Antibody variants against a YgiT-type zinc finger domain protein

The target is a YgiT-type zinc finger domain protein from Pelotomaculum: MEVCPICDNPVKVIYKDYTVIRPVKQRYTVQNVKHIICDQCRETYFDNETTYYIGQELKRMKRADE

The starting antibody Fv, numbered sequentially along each chain: VH: QVQLVQSGPEVKKPGTSMKISCKASGFSTDRISVQWVRQARGQRLEWIGWIIMTYDIENYAQKFQERVTITRDMSTSTAYMELSSLRSEDTAVYYCAARQFIDYNGIYWGQGTLVTVSS VL: DIQMTQSPSSLSASVGDRVTITCRASQSIYDFLNWYQQKPGRAPKLLIYAASNLRSGVPSRFSGSGSGTDFTLTISSLQPEDFATYYCQQTLYRPKTFGQGTKLEIK

Modelled complex:
């Protein structure tokens, strides 16, 4: 079971879409993003694999719009 | 005593980058997170991102995802935030804030760093 | 982004008054909510975490309540040092959005 990197309590994991809105009203939605939720800390975070995945998907979507 | 000390104010031209340091001291553990928040004159606080220092796990607000890099140096207990492609809208006071769970969800703030972006 | 709406945007009150400030989230954030106090030229200071838990060292005249979408910060007997701007922040969704603030001024 995954644990919180700050407090070591068990975390809840959900997969949810993650939307970025650009200044010129461009909207990019990355699907099925892993959200790690610590109920003890009342915080959410992405692991590094997830952050990398978001970055790659945003680059792909921006290139398609060019 | 817990303390966060930030680097001094900066004046930058549009299109350049800036990098702010945030040195943490007095924490009872090195298992801390450091978040970055900014506030433009007369505006609400805006969350930029955070890093979990021990594990080098970085998270960014969607708005900043492609312009911000948050890093750390564990040997000096220092977090850094670099913002690239600066614009006049990036003029703000930038704060770091650190959290350690052993202090029962305490959040401690740095003194703030004014970054001015002008031509 | 989760919108965090505070009410009122500003208010005037006298020392000794009971003050209530509200914060509404655009969708449920359970109890993933912090309250901060900020004085001019200074960094914010955490008052309440997890909607209702008073941070160590914060006076007991401060209290927080609520869950889901509606949250309240209460100051039971206003002191001179309480004149400041108060912010809520949700911590469940990215970005971890702050409310627009409530400025509390001396009457």
């Amino acid at each position: 079971m995954e644990v919180c990197p700050i407090c070591d309590n068990p975390v809840k994991v959900i997969y949810k879409d993650y939307t970025v809105i650009r200044p010129v009203k461009q909207r990019y939605t990355v699907q099925n993003v892993k959200h790690i939720i610590c109920d003890q800390c009342r915080e959410t975070y992405f692991d590094n694999e997830t952050t990398y995945y978001i970055g790659q998907e945003l680059k792909r979507m921006k290139r398609a719009d060019e | 005593q817990v303390q966060l000390v930030q680097s001094g104010p900066e004046v930058k031209k549009p299109g350049t980058s800036m990098k702010i340091s945030c040195k943490a001291s007095g924490f009872s553990t090195d298992r801390i997170s450091v978040q970055w928040v900014r506030q433009a004159r007369g505006q609400r606080l805006e969350w930029i991102g955070w890093i979990i220092m021990t594990y080098d796990i970085e998270n960014y607000a969607q708005k900043f995802q492609e312009r911000v890099t948050i890093t750390r140096d564990m040997s000096t207990s220092t977090a850094y935030m670099e913002l690239s492609s600066l614009r006049s809208e990036d003029t703000a006071v930038y704060y770091c804030a650190a959290r350690q769970f052993i202090d029962y969800n305490g959040i401690y703030w740095g003194q703030g760093t004014l970054v001015t972006v002008s031509s | 982004d989760i919108q965090m709406t505070q009410s009122p945007s500003s208010l005037s009150a006298s020392v000794g008054d009971r003050v209530t400030i509200t914060c509404r989230a655009s969708q449920s954030i359970y109890d993933f909510l912090n309250w901060y106090q900020q004085k001019p030229g200074r960094a914010p200071k955490l008052l309440i975490y997890a909607a209702s838990n008073l941070r160590s060292g914060v006076p007991s005249r401060f209290s927080g309540s609520g869950s889901g979408t509606d949250f309240t910060l209460t100051i039971s007997s206003l002191q001179p040092e309480d004149f400041a701007t108060y912010y809520c922040q949700q911590t469940l969704y990215r970005p971890k959005t702050f409310g627009q603030g409530t400025k509390l001024e001396i009457k």

All structures and binding effects here come from computation, not measurement.

1. Do heavy p.Ser33Thr, heavy p.Asn105Arg and light p.Tyr93Gln improve binding over the starting design, our first template? Ser33 grazes target Ile6, Asn105 has no steady contact, and Tyr93 in CDR-L3 rests against target Lys16. Prediction: No, a large regression. The variant cannot be placed confidently on the target, so no single change can be blamed.

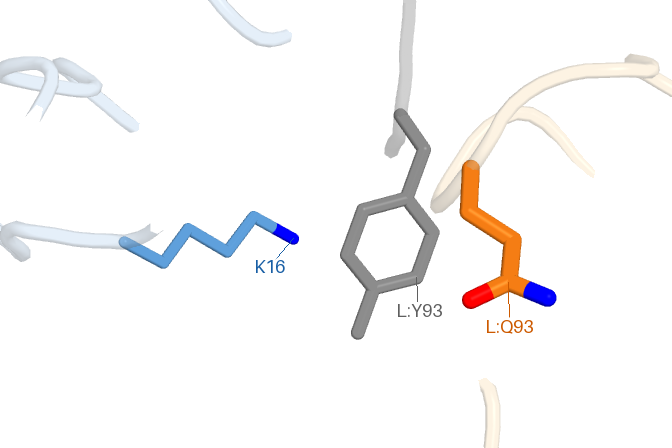
Light p.Tyr93Gln near target Lys16, with the old side chain gray, the new one orange and target residues blue. Each close-up shows one of several predicted models, with close polar atoms joined by dashes; the discussion ignores those that don't recur across predictions.

2. How do heavy p.Met53Leu and light p.Tyr93His alter recognition of the target? Met53 in CDR-H2 makes no lasting contact, while Tyr93 lies against target Lys16. Prediction: Recognition worsens, and the template stays. No reliable pose emerges to explain why.

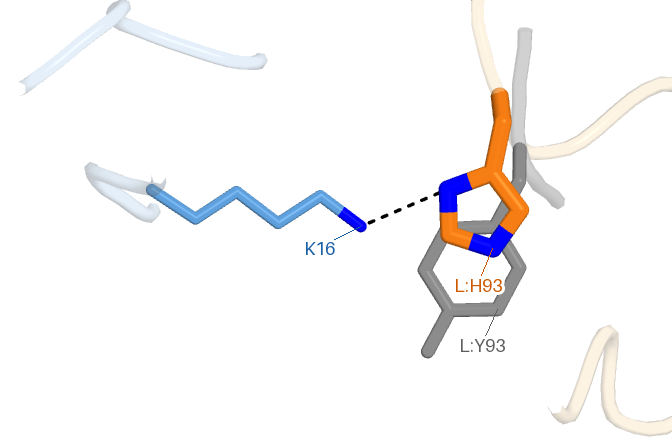
Light p.Tyr93His near target Lys16.

3. Should heavy p.Arg31Tyr and p.Tyr55Ser go into affinity maturation? Arg31 in CDR-H1 hydrogen-bonds to the target's Pro5 backbone, touches Ile6 and salt-bridges Asp8; Tyr55 covers Pro5. Prediction: No; they seem to undermine binding severely. The pose becomes uncertain, perhaps because this target loop loses both a positive partner and nonpolar cover.

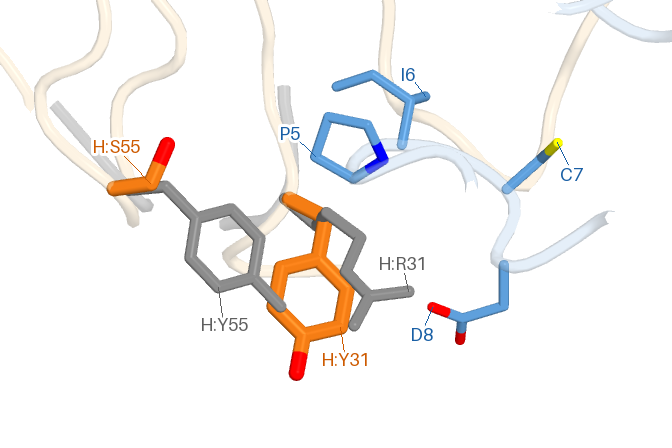
Heavy p.Arg31Tyr and p.Tyr55Ser overlaid on the template's pose, beside target Pro5 to Asp8.

4. Are heavy p.Ile32Arg, heavy p.Tyr55Leu and light p.Asn53Ser together a gain in affinity? Ile32 brushes target Ile6, Tyr55 covers target Pro5, and Asn53 has no steady partner. Prediction: Yes, affinity improves, and this variant becomes the template. Arg32 still only brushes Ile6, and Leu55 keeps the Pro5 contact, suggesting that an aliphatic side chain suffices there. Heavy Gln62 trades target Tyr18 for Arg22, and heavy Glu58 loses backbone hydrogen bonds to target Asn48 and Thr51. These shifts do not clearly explain the gain.

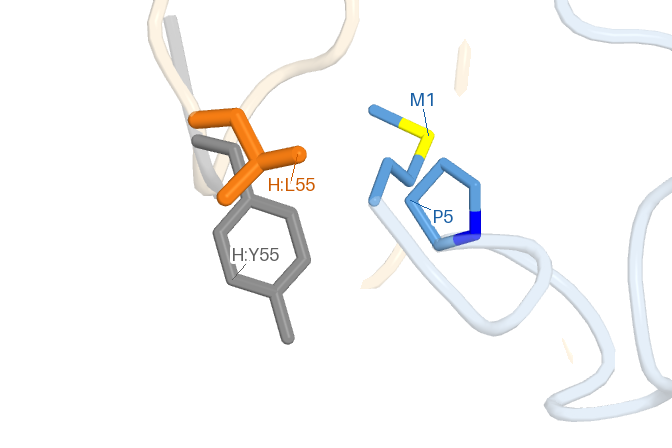
Heavy p.Tyr55Leu beside target Met1 and Pro5.

5. Do heavy p.Arg99Phe, light p.Asp31Glu and light p.Leu92Ile improve binding? Arg99 in CDR-H3 salt-bridges target Glu43, hydrogen-bonds to the Cys41 backbone and touches Ile6. Asp31 pairs with target Arg42, and Leu92's backbone bonds to target Thr44. Prediction: No, a large regression, with no dependable pose. Phenylalanine cannot replace arginine's polar bonds, but either light-chain change could also be responsible.

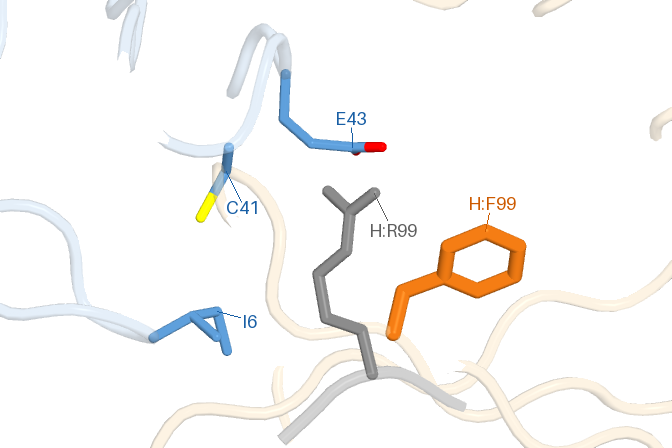
Heavy p.Arg99Phe overlaid on the template's pose, near target Ile6, Cys41 and Glu43.

6. How do heavy p.Asp103Asn and light p.Tyr93His alter recognition? Asp103 in CDR-H3 has no regular contact; Tyr93 both leans on and hydrogen-bonds to target Lys16. Prediction: Recognition worsens, so neither is kept. His93 retains the hydrogen bond without the packing, and heavy Arg99 stops packing against target Glu43. Heavy Glu58 and light Thr91 gain backbone bonds to target Asn48 and Thr44 respectively, leaving the cause unclear.

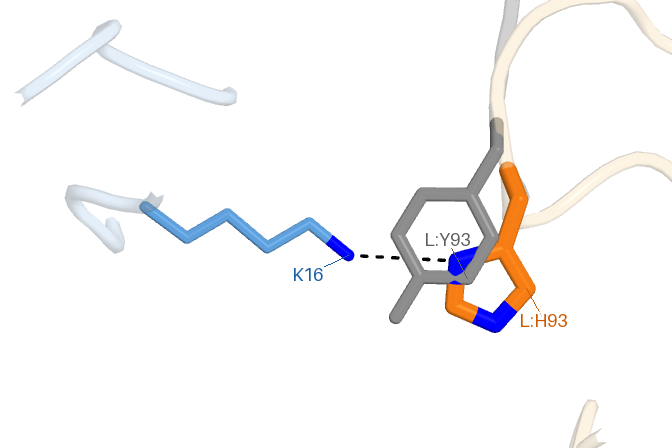
Light p.Tyr93His beside target Lys16.

7. Should light p.Asp31Ile and p.Lys96Asn go into affinity maturation? Asp31 in CDR-L1 and Lys96 in CDR-L3 form salt bridges with target Arg42 and Glu43 respectively. Prediction: No; they seem to undermine binding badly. No trustworthy pose remains, plausibly because two neighbouring charges on this target strand each lose a partner.

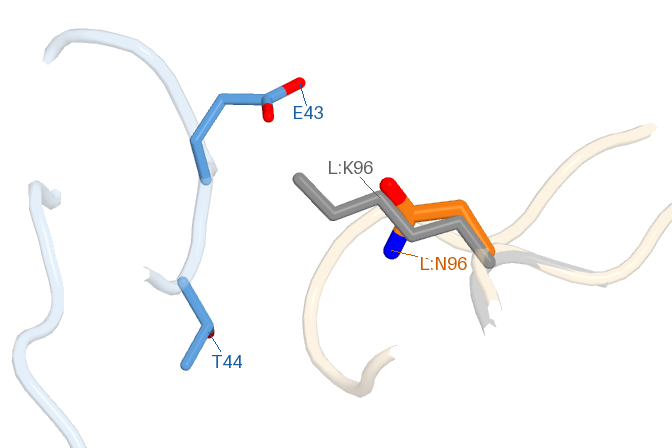
Light p.Lys96Asn overlaid on the template's pose, near target Glu43 and Thr44.

8. Is heavy p.Met53Leu alone a gain-of-affinity change? Met53 has no steady hold on the target. Prediction: Yes, affinity improves, giving a new template. Leu53 has no steady contact either, but heavy Arg32 now packs against target Pro5 and hydrogen-bonds to the Pro5 and Ile6 backbones. Heavy Arg31 gives up its bonds to Pro5 and Asp8, and heavy Gln62 leaves target Arg22. The benefit is probably indirect, perhaps through repositioning of CDR-H1.

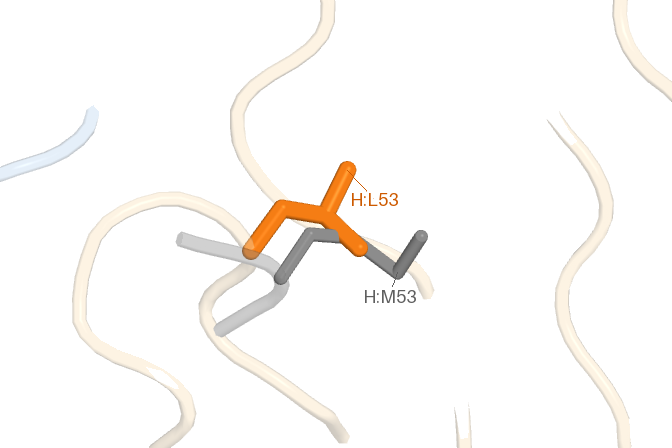
Heavy p.Met53Leu, with no target residue close enough to draw.

9. Do heavy p.Gly106Asn and light p.Tyr93His improve binding? Gly106 in CDR-H3 makes no lasting contact, and Tyr93 rests against target Lys16. Prediction: Yes, an improvement, and both join the template. His93 hydrogen-bonds to Lys16, Asn106 finds no steady partner, and heavy Arg32 loses its packing against target Pro5. Histidine can accept a bond from lysine, but it also appears in variants 2 and 6, so the gain may depend on Asn106 or the surrounding sequence.

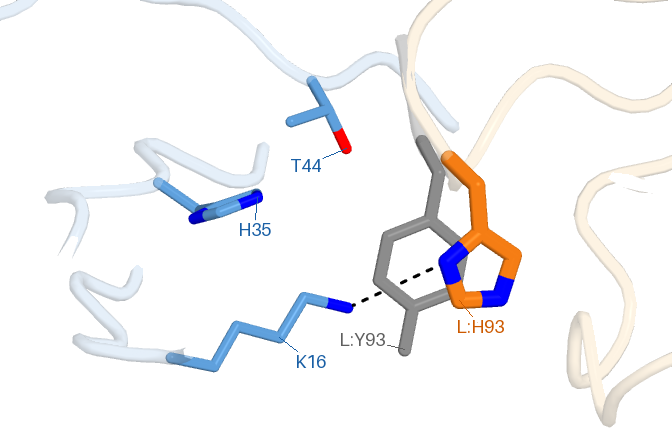
Light p.Tyr93His with target Lys16, His35 and Thr44.

10. How do heavy p.Phe101Trp and light p.Asp31Trp alter recognition? Phe101 in CDR-H3 lies against target Cys7 and Asp8, and Asp31 pairs with target Arg42. Prediction: Recognition worsens sharply, and the template stands. The pose is unresolved; the lost charge or crowding by either large ring could account for that.

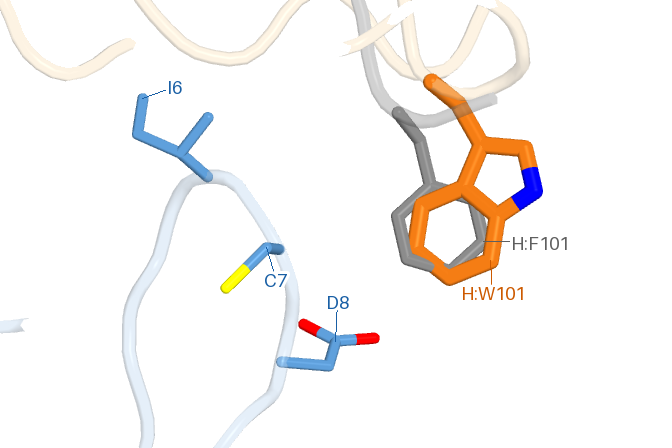
Heavy p.Phe101Trp overlaid on the template's pose, beside target Ile6, Cys7 and Asp8.

11. Should heavy p.Thr54Asn, heavy p.Asp56Val and light p.Asp31Ser go into affinity maturation? In CDR-H2, Thr54 skims target Pro5 and Asp56 skims target Asn48; Asp31 salt-bridges target Arg42. Prediction: No; they seem to weaken binding greatly. The variant has no convincing pose. Losing the salt bridge is a likely contributor, though it is not isolated here.

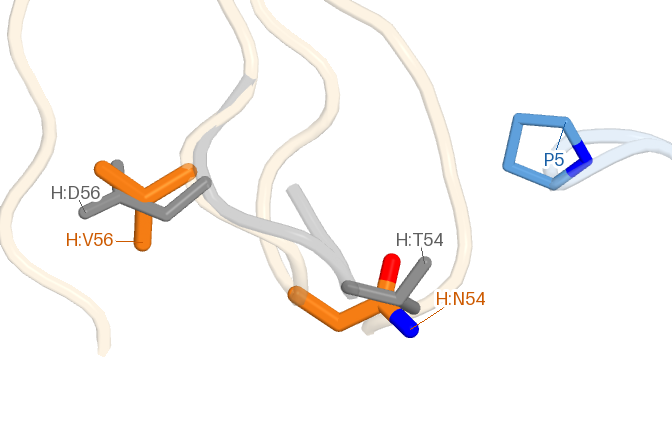
Heavy p.Asp56Val and p.Thr54Asn overlaid on the template's pose, near target Pro5.

12. Are heavy p.Thr54Asp and p.Ile57Tyr a gain in affinity? Thr54 grazes target Pro5, and Ile57 lightly touches target Met1 and Phe46 to Asn48. Prediction: No, they reduce affinity substantially. Asp54 has no steady contact, while Tyr57 packs against Phe46 and Asp47 and bonds to the Phe46 backbone. Heavy Asn59 loses its own bond to that backbone, and light Phe32 leaves target Glu43. The new contacts may cost more than they add.

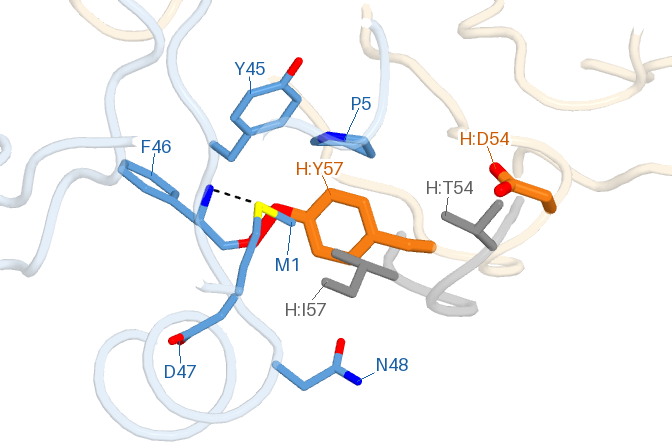
Heavy p.Ile57Tyr and p.Thr54Asp among target Met1, Pro5 and Tyr45 to Asn48.

13. Do heavy p.Ile52Met, heavy p.Phe101Tyr and light p.Lys96Val improve binding? Ile52 contacts target Pro5 and Tyr45, Phe101 contacts target Cys7 and Asp8, and Lys96 pairs with target Glu43. Prediction: No; binding is about the same, and the template stays. Met52 touches Pro5 and Ile6, Tyr101 keeps only Asp8, and Val96 loses contact. The Lys96 bridge appears dispensable in this combination, perhaps because heavy Arg99 also pairs with Glu43.

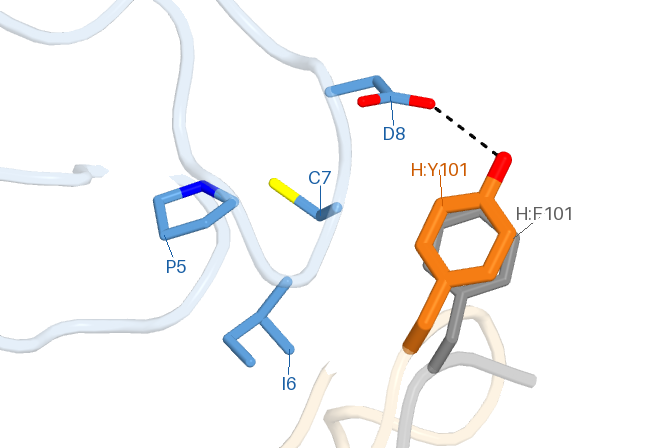
Heavy p.Phe101Tyr beside target Pro5 to Asp8.

14. How does heavy p.Asn105Leu alter recognition? Asn105 in CDR-H3 just reaches target Gln40 and Cys41. Prediction: Recognition is essentially unchanged, and the change is not adopted. Leu105 grazes the same pair, suggesting too little burial for a hydrophobic side chain to pay off.

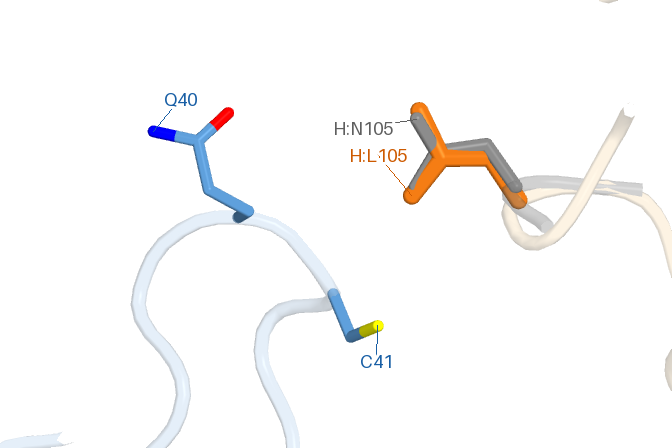
Heavy p.Asn105Leu near target Gln40 and Cys41.

15. Should heavy p.Ile57Gln and light p.His93Gln go into affinity maturation? Ile57 brushes target Met1 and Phe46 to Asn48, and His93 hydrogen-bonds to target Lys16. Prediction: No; they seem to undermine binding heavily. Gln57 makes only glancing contacts, and Gln93 leaves Lys16 for target Tyr18. Light Asp31 and Arg94 add contacts with target Arg42 and Tyr18 respectively, but light Leu92 leaves target Ile37. As in variant 12, heavy Asn59 loses its bond to Phe46, hinting that Ile57 supports it.

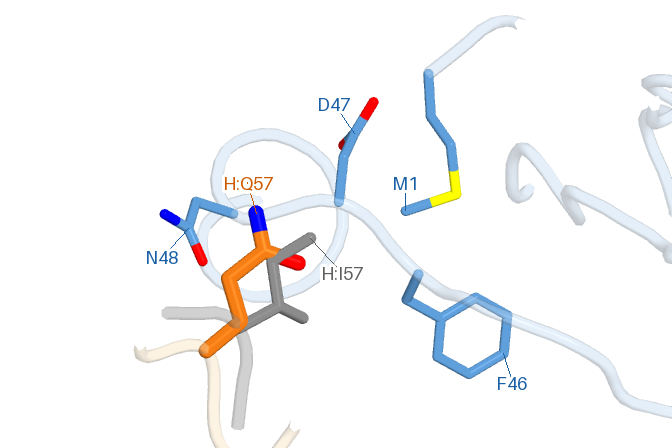
Heavy p.Ile57Gln near target Met1, Phe46, Asp47 and Asn48.

16. Are heavy p.Thr54Leu, heavy p.Tyr104Thr and light p.Arg94Glu a gain in affinity? Thr54 skims target Pro5, Tyr104 covers target Cys7, Gln40 and Cys41, and Arg94 bonds to the target's Thr44 backbone while resting on Phe46. Prediction: No, affinity falls steeply, and no pose is reliable. Removing the ring and reversing the charge are both plausible causes.

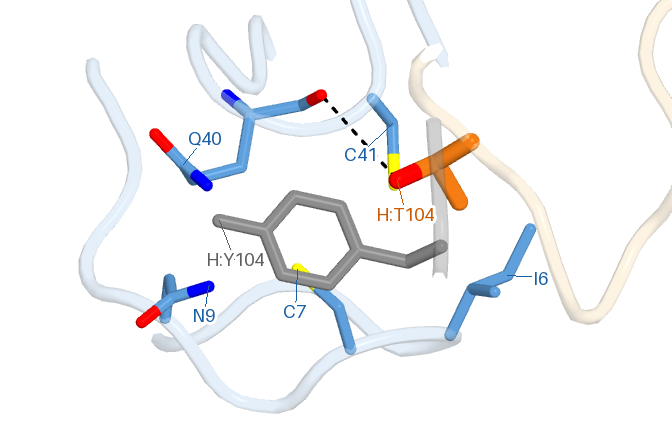
Heavy p.Tyr104Thr near target Ile6, Cys7, Asn9, Gln40 and Cys41.

17. Does light p.Asp31Glu alone improve binding? Asp31 forms the salt bridge with target Arg42. Prediction: No, a large regression, without a credible pose. Glutamate keeps the charge but is one methylene longer, so the site probably needs aspartate's particular reach. That fits the poor predictions for every variant altering this position.

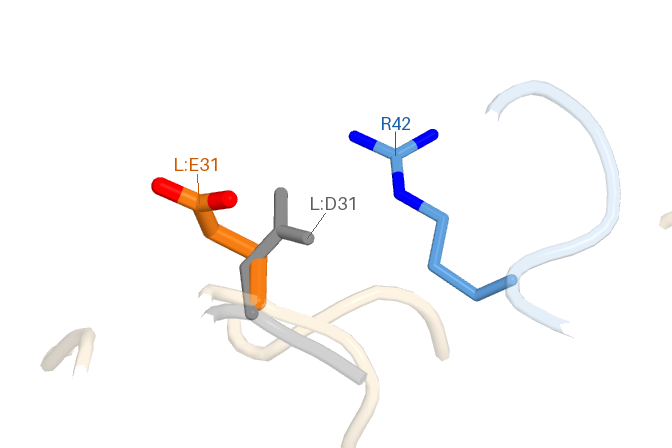
Light p.Asp31Glu overlaid on the template's pose, beside target Arg42.

The best design is variant 9: VH: QVQLVQSGPEVKKPGTSMKISCKASGFSTDRRSVQWVRQARGQRLEWIGWIILTLDIENYAQKFQERVTITRDMSTSTAYMELSSLRSEDTAVYYCAARQFIDYNNIYWGQGTLVTVSS VL: DIQMTQSPSSLSASVGDRVTITCRASQSIYDFLNWYQQKPGRAPKLLIYAASSLRSGVPSRFSGSGSGTDFTLTISSLQPEDFATYYCQQTLHRPKTFGQGTKLEIK

It carries heavy p.Ile32Arg, p.Met53Leu, p.Tyr55Leu and p.Gly106Asn, with light p.Asn53Ser and p.Tyr93His. Its predicted binding is far better than the starting design's, and its modelled interface is moderately confident.

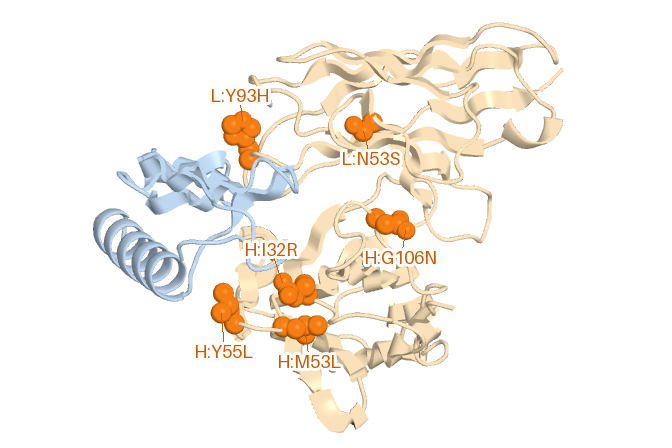
The final complex, with the target pale blue, the binder pale orange and side chains that differ from the start as orange spheres.

What does this target want from a binder? Along its Arg42 to Tyr45 strand, the predictions favor matched charges: aspartate at light 31 for Arg42, and arginine at heavy 99 for Glu43, with light Lys96 less essential. Light Phe32 and heavy Trp50 supply aromatic packing, while light Thr91, Leu92 and Arg94 hydrogen-bond to the strand.

At the target's Pro5 to Asp8 loop, they favor heavy Arg32 for backbone bonds and a salt bridge to Asp8, nonpolar heavy Ile52 and Leu55 over Pro5, and aromatic heavy Phe101 and Tyr104 against Cys7. Heavy Leu53 seems to help indirectly. Heavy Asn59 bonds to target Phe46, and light His93 suits target Lys16 in this sequence.

The clearest thing to avoid is replacing light Asp31, even with glutamate. Changes at heavy Thr54 or Ile57, glutamine at light 93, and loss of heavy Arg99, heavy Tyr104 or light Arg94 also accompany much weaker predicted binding, though each is tested only alongside other changes.